Client: The site mixes greasy and aromatic side chains with acidic ones, so a binder has to cover the former without burying the latter unpartnered. The target is an FeS cluster biogenesis domain-containing protein from Bacilli, and the binder is a nanobody.

Target: MVLKITAAAQEKIQKQMTTDQALLLDLNDGVGPFSKVGFCSLDTDFRLLIVPNDADLKSYTETFDSEMGPIHYKAYTADYFDGHEVLDLDEKRQVLTLVNNSGVVDNRVPIIVFDHEKITE

Starting nanobody: QLQLVESGGGLVQAGGSLRLSCTASGSSFSMGWFRQGPGKEREFVASIRVSDSKIYYADSVKGRFTISRDNAKNTLYLQMNSLKSEDTAVYYCAAFVRTSGRAHYVHWGKGTRVTVSS

Predicted starting complex, target first:
Amino acid sequence: MVLKITAAAQEKIQKQMTTDQALLLDLNDGVGPFSKVGFCSLDTDFRLLIVPNDADLKSYTETFDSEMGPIHYKAYTADYFDGHEVLDLDEKRQVLTLVNNSGVVDNRVPIIVFDHEKITE
Amino acid sequence: QLQLVESGGGLVQAGGSLRLSCTASGSSFSMGWFRQGPGKEREFVASIRVSDSKIYYADSVKGRFTISRDNAKNTLYLQMNSLKSEDTAVYYCAAFVRTSGRAHYVHWGKGTRVTVSS
């Protein structure tokens, strides 16, 4: 699948990256090494994760092709995608949004940075 | 209100089989099975997408487990064959719910315990 990332969104993401990092589109549902919110359904969001390039991505077995390279995601979360995803920046709120041809997938996609010292939880 | 009711868990010998069921109240959703083994994080097992019935499996269960759905009964099944001790877990039914203005959350059942003994 292709994920389009607008120029404004790319700039926002790039400002938080260093070298040797990978990008994940994560549903914060408690599944996987970077999804630490509990198993209740409250406050489940998509998040854009910036993780070390050598991190064990376990559950994040699928990729989008994008302007920023591969974007990893958990296979079952593709249920929310229609193959026409766009990651954009809400300029006023300074938050990422995820949309597709069916409408808004998530109107608030936080950028979360993990490093080797912060992957534990 | 959406309710997910799992059944079919139990104690089984390695190499044996079990069939899990999950009945959903209300509308049709994309649904799946997850599991949490002792001292482990919850992990994906299998799912069916409502729009086109596309099926996904975790690599650890491919060829051994079969997910299926009876739309008339709004019931999700997991046929588990060639069970191994590593399959010991609480198995959770899940529905992938979409809300207006926010895309999503996963609604979890209470789980059904599967114990695979040698």
């Amino acid at each position: 699948m292709v994920l389009k990332i607008t120029a404004a969104a790319q700039e926002k993401i790039q400002k938080q990256m260093t070298t040797d990092q990978a990008l994940l589109l994560d549903l914060n549902d408690g599944v996987g090494p970077f999804s630490k919110v509990g198993f209740c359904s409250l406050d489940t969001d998509f998040r854009l994760l910036i993780v070390p390039n050598d991190a064990d991505l376990k559950s994040y077995t699928e990729t989008f092709d994008s302007e920023m390279g591969p974007i990893h995601y958990k296979a079952y979360t593709a249920d929310y995608f229609d193959g026409h995803e766009v990651l954009d920046l809400d300029e006023k709120r300074q938050v990422l949004t995820l949309v597709n041809n069916s409408g808004v997938v998530d109107n608030r996609v936080p950028i979360i940075v993990f490093d080797h010292e912060k992957i534990t939880e | 209100q959406l309710q997910l009711v799992e059944s079919g868990g139990g104690l089984v010998q390695a190499g044996g089989s079990l069939r899990l069921s999950c009945t959903a109240s209300g509308s049709s959703f994309s649904m799946g099975w997850f599991r949490q083994g002792p001292g482990k994080e919850r992990e994906f097992v299998a799912s069916i997408r409502v729009s086109d019935s596309k099926i996904y499996y975790a690599d650890s269960v491919k060829g051994r487990f079969t997910i299926s759905r009876d739309n008339a009964k709004n019931t999700l099944y997991l046929q588990m064959n060639s069970l191994k001790s590593e399959d010991t877990a609480v198995y959770y039914c899940a529905a992938f719910v979409r809300t207006s203005g926010r895309a999503h959350y996963v609604h979890w059942g209470k789980g059904t315990r599967v114990t695979v003994s040698s």

Consultant: The structures and binding effects are all computed rather than measured, and may be mistaken. Numbering runs sequentially along each chain, not by an antibody scheme.

Client: Relative to the start, would Y105I with V106I be expected to raise or lower binding?

Consultant: Lower it, most likely. The binder's Y105 hydrogen-bonds through its backbone to target Y80, and its V106 rests against target D29. The variant has no dependable pose. Isoleucine keeps the backbone groups, so side-chain shape may be the difficulty.

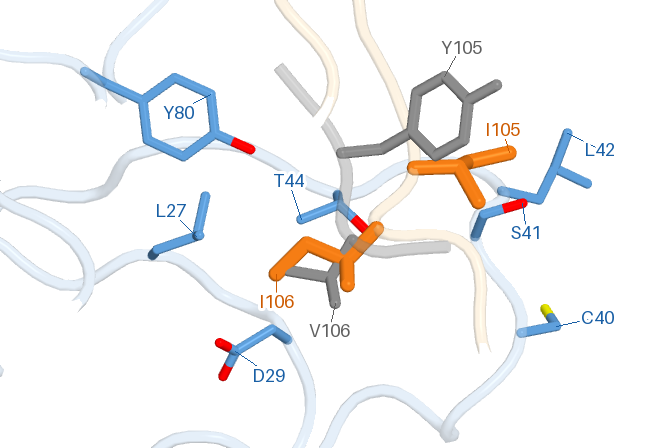
Y105I and V106I overlaid on the earlier pose near target D29 and Y80, with old side chains gray, new ones orange and target residues blue. Throughout, dashed lines are the polar contacts of just the one model drawn; some don't hold up in repeat predictions, and the text doesn't count them.

Client: How would Y56H with A103V affect the bound state?

Consultant: It is predicted to be destabilised. The binder's Y56 only grazes target A75 and A78, and its A103 grazes target D106. Such light contacts don't explain why the variant cannot be placed reliably.

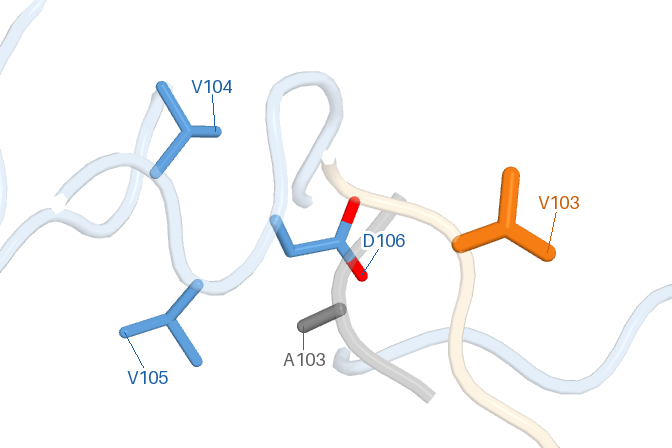
A103V overlaid on the earlier pose beside target V104, V105 and D106.

Client: What are F96D and R102Y likely to do to binding?

Consultant: Likely diminish it. The binder's F96 lies against target Y76 and Y80, while its R102 forms a salt bridge with target D45. No convincing pose remains. Putting a carboxylate among aromatic rings could be costly, as could removing a charge pair.

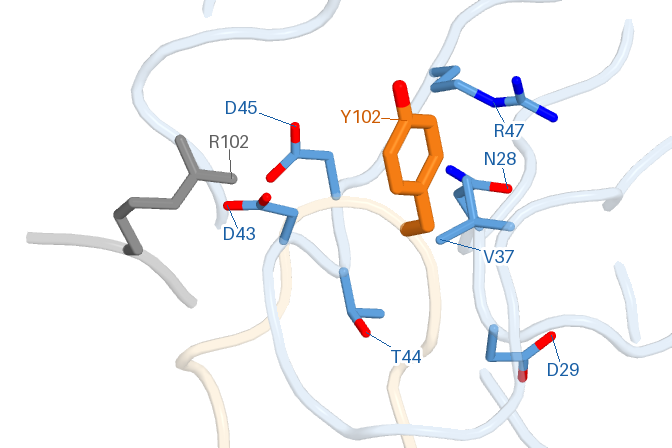
R102Y overlaid on the earlier pose near target D43, T44 and D45.

Client: Would R49W with R98Y be predicted to raise or lower binding?

Consultant: Lower it, most likely. The binder's R49 hydrogen-bonds to the backbone of target A78, and its R98 to that of target D79. The variant's placement is uncertain, but rigid rings probably cannot reproduce arginine's flexible reach.

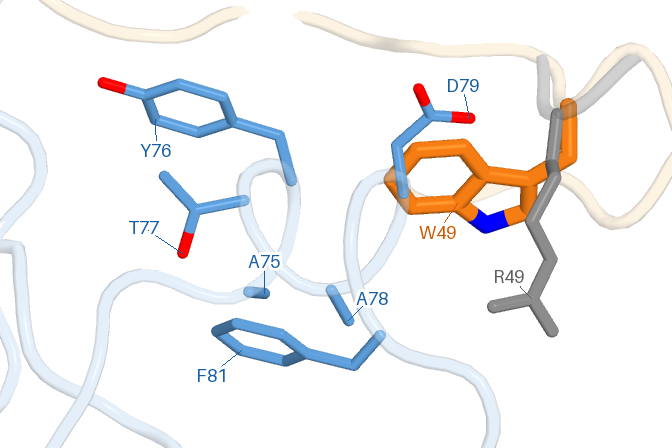
R49W overlaid on the earlier pose near target A78 and D79.

Client: How would you characterise the impact of F96T with Y105D?

Consultant: The modelled complex is destabilised, with no trustworthy pose. Threonine lacks the ring that covers target Y76 and Y80, and aspartate adds charge where the binder's backbone bonds to target Y80. Either could be responsible.

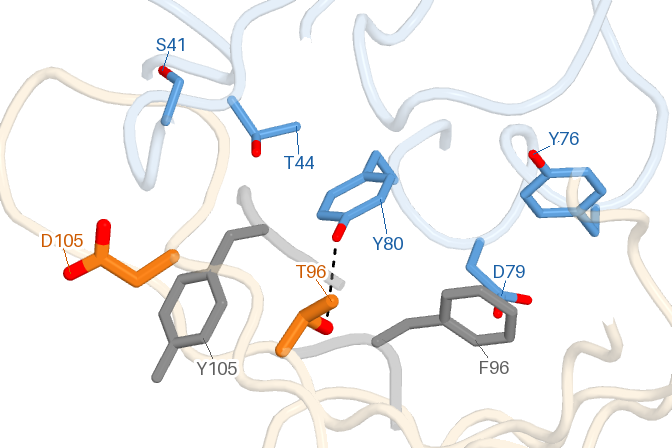
F96T and Y105D with target S41, T44, Y76 and Y80.

Client: What's R49K with R102G likely to do to binding?

Consultant: Likely diminish it, and the pose is unresolved. Lysine keeps the charge but may miss arginine's bond to target A78. Glycine cannot form the salt bridge to target D45 and may loosen the loop.

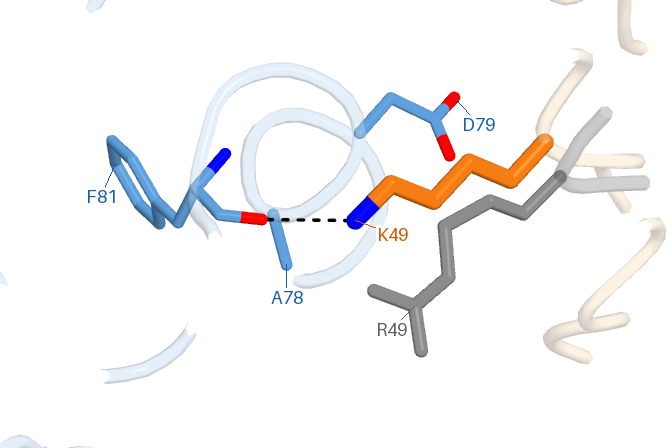
R49K with target A78, D79 and F81.

Client: Is binding predicted to rise or fall with S47E and A103L?

Consultant: It is expected to fall. The binder's S47 just brushes target Y76, as its A103 does target D106. The larger replacements give no reliable arrangement, so crowding is only a guess.

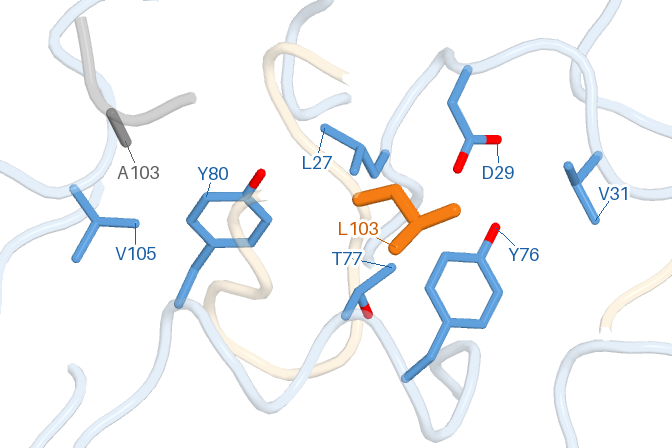
A103L overlaid on the earlier pose, with target Y76, Y80 and V105.

Client: How does the bound state respond to H104L with Y105T?

Consultant: It is computed to be less stable, so the start remains the running best. The binder's H104 nestles against target F46, Y80 and D106, next to the backbone bond from its Y105. No clear pose emerges. Leucine may suit the rings, but offers the nearby polar groups nothing.

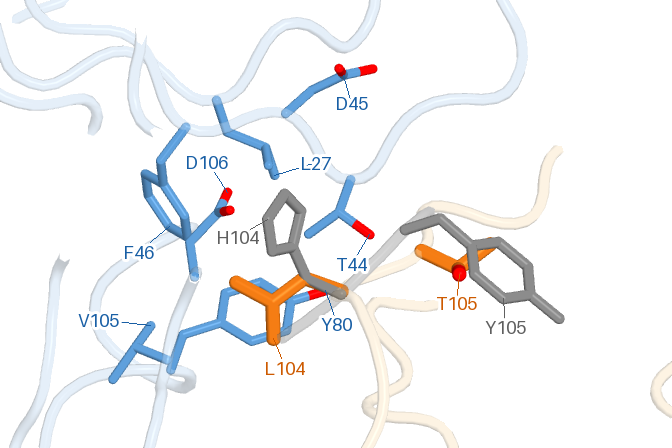
H104L and Y105T with target F46, Y80 and D106.

Client: What are R49H and H104Q likely to do to binding?

Consultant: Likely enhance it, and both are carried forward. The binder's H49 still touches target D79 but gives up the bond to target A78. Its Q104 keeps contact with target Y80 and trades packing on target F46 and D106 for a hydrogen bond to the backbone of target V105. That bond may offset the losses, though neither change is isolated.

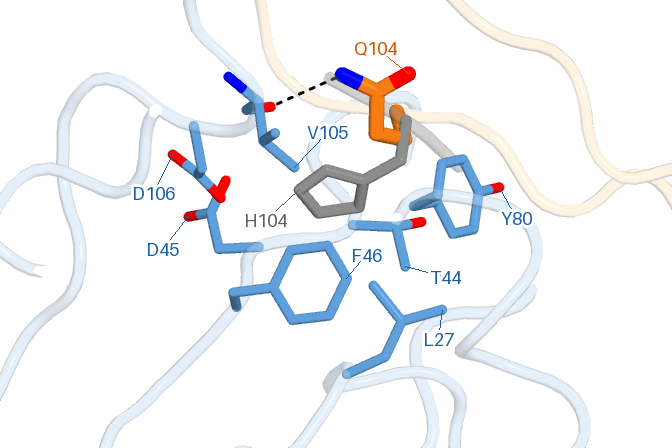
H104Q with target F46, Y80, V105 and D106.

Client: Relative to this running best, would Y56H with V97T be expected to raise or lower binding?

Consultant: Raise it, most likely, and both stay. The binder's Y56 has no consistent contact here, whereas H56 skims target A75, Y76 and D79. Binder position 97 grazes target Y80 either way. Elsewhere, the binder's F29 settles onto target D79 and Y80, and its R98 loses the bond to target D79. This suggests a subtle repositioning that I cannot assign to either change.

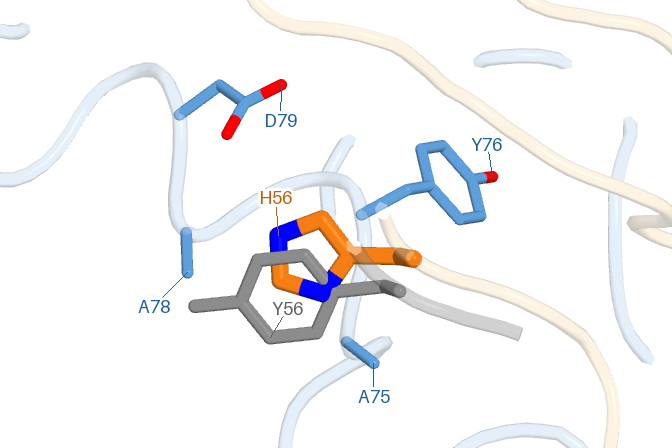
Y56H with target A75, Y76 and D79.

Client: What is the impact of S30P with Y105A on the bound state?

Consultant: It is predicted to be destabilised. Proline still touches target D79 but loses serine's hydrogen bond to it, while alanine loses a faint contact with target S41. The binder's F29 also leaves target D79 and Y80. New packing by its A103 on target F46 and its V106 on target D29 apparently doesn't compensate.

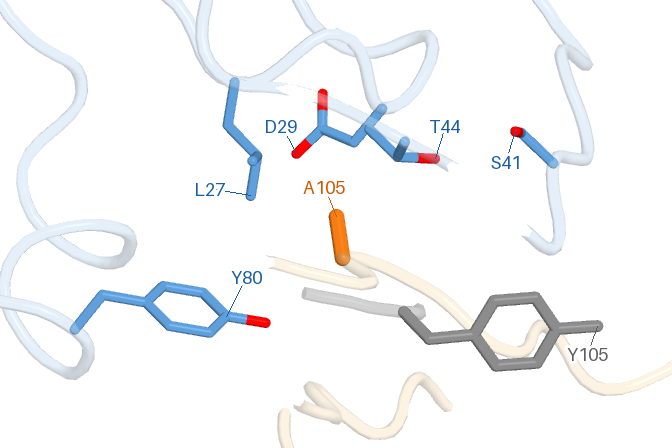
Y105A with target S41, T44 and Y80.

Client: What's R98W with A103K likely to do to binding?

Consultant: Likely diminish it greatly, leaving no credible pose. The binder's R98 only skims target D79 and Y80, and its A103 target T44 and V105. Those contacts don't explain so large a drop, although lysine may not fit where alanine does.

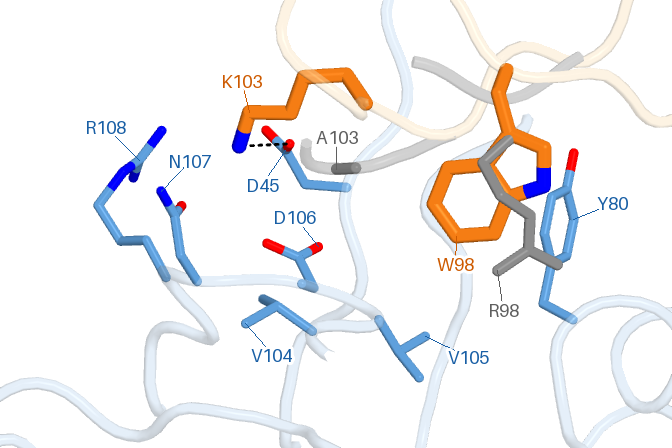
R98W and A103K with target Y80, V105 and D106.

Client: Would S30R with G101R be predicted to raise or lower binding?

Consultant: Lower it sharply, most likely. The binder's S30 hydrogen-bonds to target D79, and its G101 lies lightly against target V104 and N107. The variant cannot be placed with confidence. Arginine's charge might suit an acidic site, but its bulk may not suit these positions.

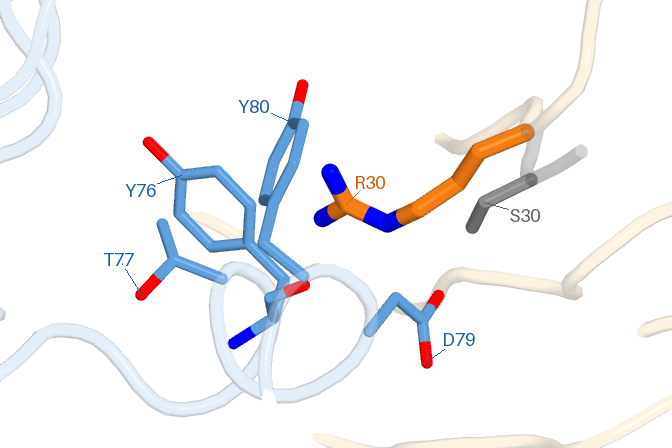
S30R with target Y76, D79 and Y80.

Client: How would you characterise the bound state with S30D and G101M?

Consultant: Strongly destabilised in the prediction, with no settled pose. Aspartate could repel target D79, which serine bonds to, and methionine removes glycine's backbone freedom beside target N107.

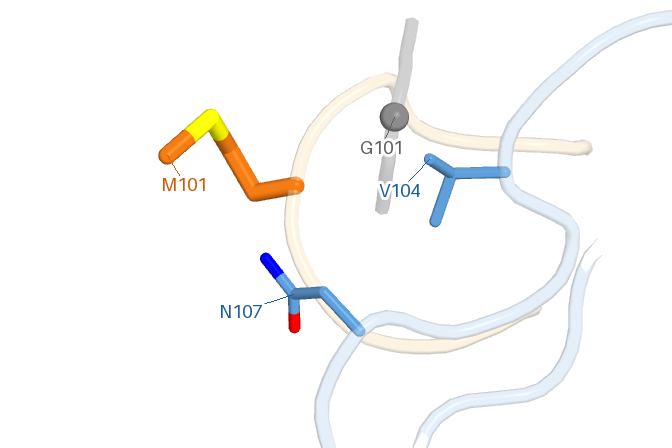
G101M overlaid on the earlier pose beside target V104 and N107.

Client: What are S30Y and T97E likely to do to binding?

Consultant: Likely diminish it by a wide margin. Tyrosine carries its hydroxyl much farther out than the serine that meets target D79, and glutamate brings charge where threonine brushes target Y80. With no dependable pose, both explanations are tentative.

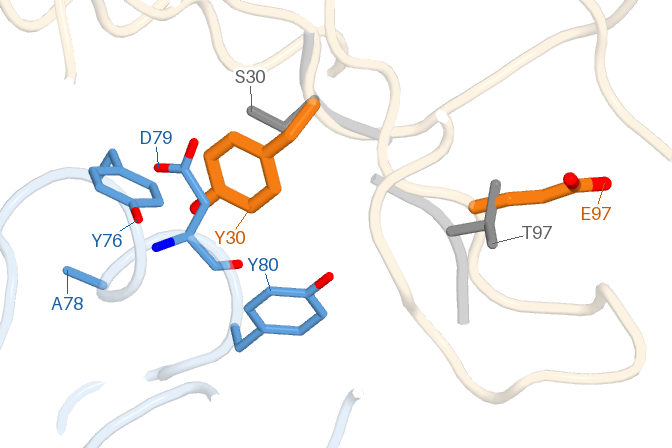
S30Y and T97E overlaid on the earlier pose near target D79 and Y80.

Client: Is H56Y with V106M expected to raise or lower binding?

Consultant: Lower it, most likely. The binder's Y56 presses on target A75 and Y76 more than H56 does, but no longer reaches target D79. Its M106 loses valine's contact with target T44, and its W108 leaves target V31. Closer packing in one place seems not to repay losses elsewhere.

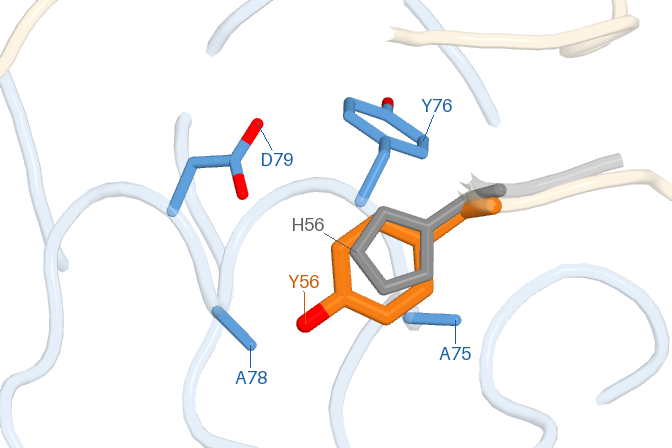
H56Y with target A75, Y76 and D79.

Client: How is the bound state affected by H49R with Q104H, which restore the starting residues?

Consultant: It is predicted to be stabilised, making this the running best. The binder's R49 adds a hydrogen bond to the backbone of target D79, and its H56 gains a bond to that aspartate too. Its H104 keeps glutamine's contacts with target Y80 and V105 while adding target T44, F46 and D106. The opposite swap is favoured in the starting design, so the preference appears to depend on having H56 and T97 in the binder.

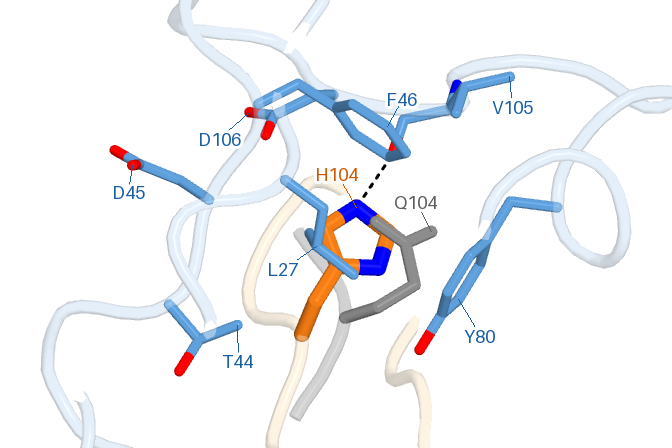
Q104H with target T44, F46, Y80, V105 and D106.

Client: What's H56Y with Y105D likely to do to binding?

Consultant: Likely diminish it severely. The binder's H56 bonds to target D79 and lies against target A75 and Y76, whereas tyrosine merely grazes target A75 and A78. Its Y105 covers target S41 and L42, whereas aspartate only brushes target Y80. The binder's F29 and S30 lose packing too, and a new backbone bond between its A103 and target V105 appears insufficient to compensate.

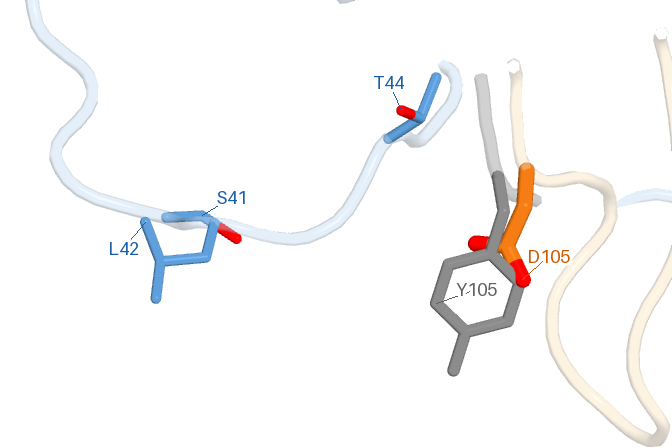
Y105D with target S41, L42 and T44.

Client: Which design comes out best overall?

Consultant: The one that differs from the start only by Y56H and V97T. It is predicted to bind far better than the start, with moderate confidence in its interface.

Final nanobody: QLQLVESGGGLVQAGGSLRLSCTASGSSFSMGWFRQGPGKEREFVASIRVSDSKIHYADSVKGRFTISRDNAKNTLYLQMNSLKSEDTAVYYCAAFTRTSGRAHYVHWGKGTRVTVSS

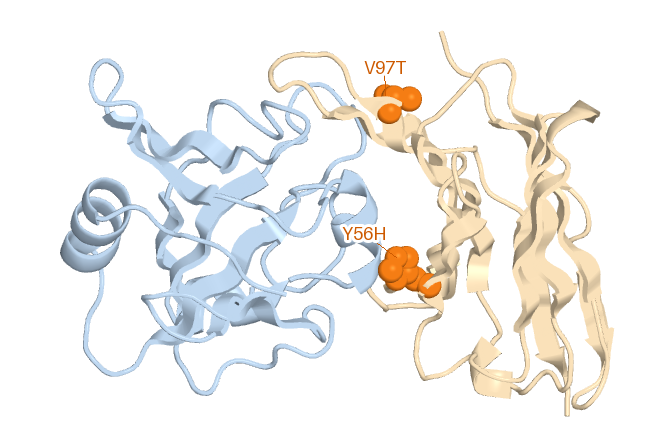
The whole final complex, with the target pale blue, the binder pale orange and the Y56H and V97T side chains as orange spheres.

Client: So what does this target want from a binder?

Consultant: The predictions favour hydrogen-bond donors around target D79: a small serine at binder position 30, histidine at 56, and arginine at 49 reaching its backbone. They favour aromatic cover nearby, with binder F34, F44 and F96 on target Y76, binder F29 on target Y80, and binder W108 on target V31, though of these only F96 is varied. The binder's T97 adds a backbone bond to target Y80.

In the binder's long loop, they favour glycine at 101, bonding backbone to backbone with target N107, and tyrosine at 105 over target S41 and L42. Position 104 suits a side chain that both packs and hydrogen-bonds, with histidine preferred in the final setting.

They disfavour variants that replace the binder's S30, F96 or Y105, enlarge its G101 or A103, or add acidic side chains facing this already acidic site. Every change comes paired with another, so these preferences are inferences, and they can reverse when other positions change.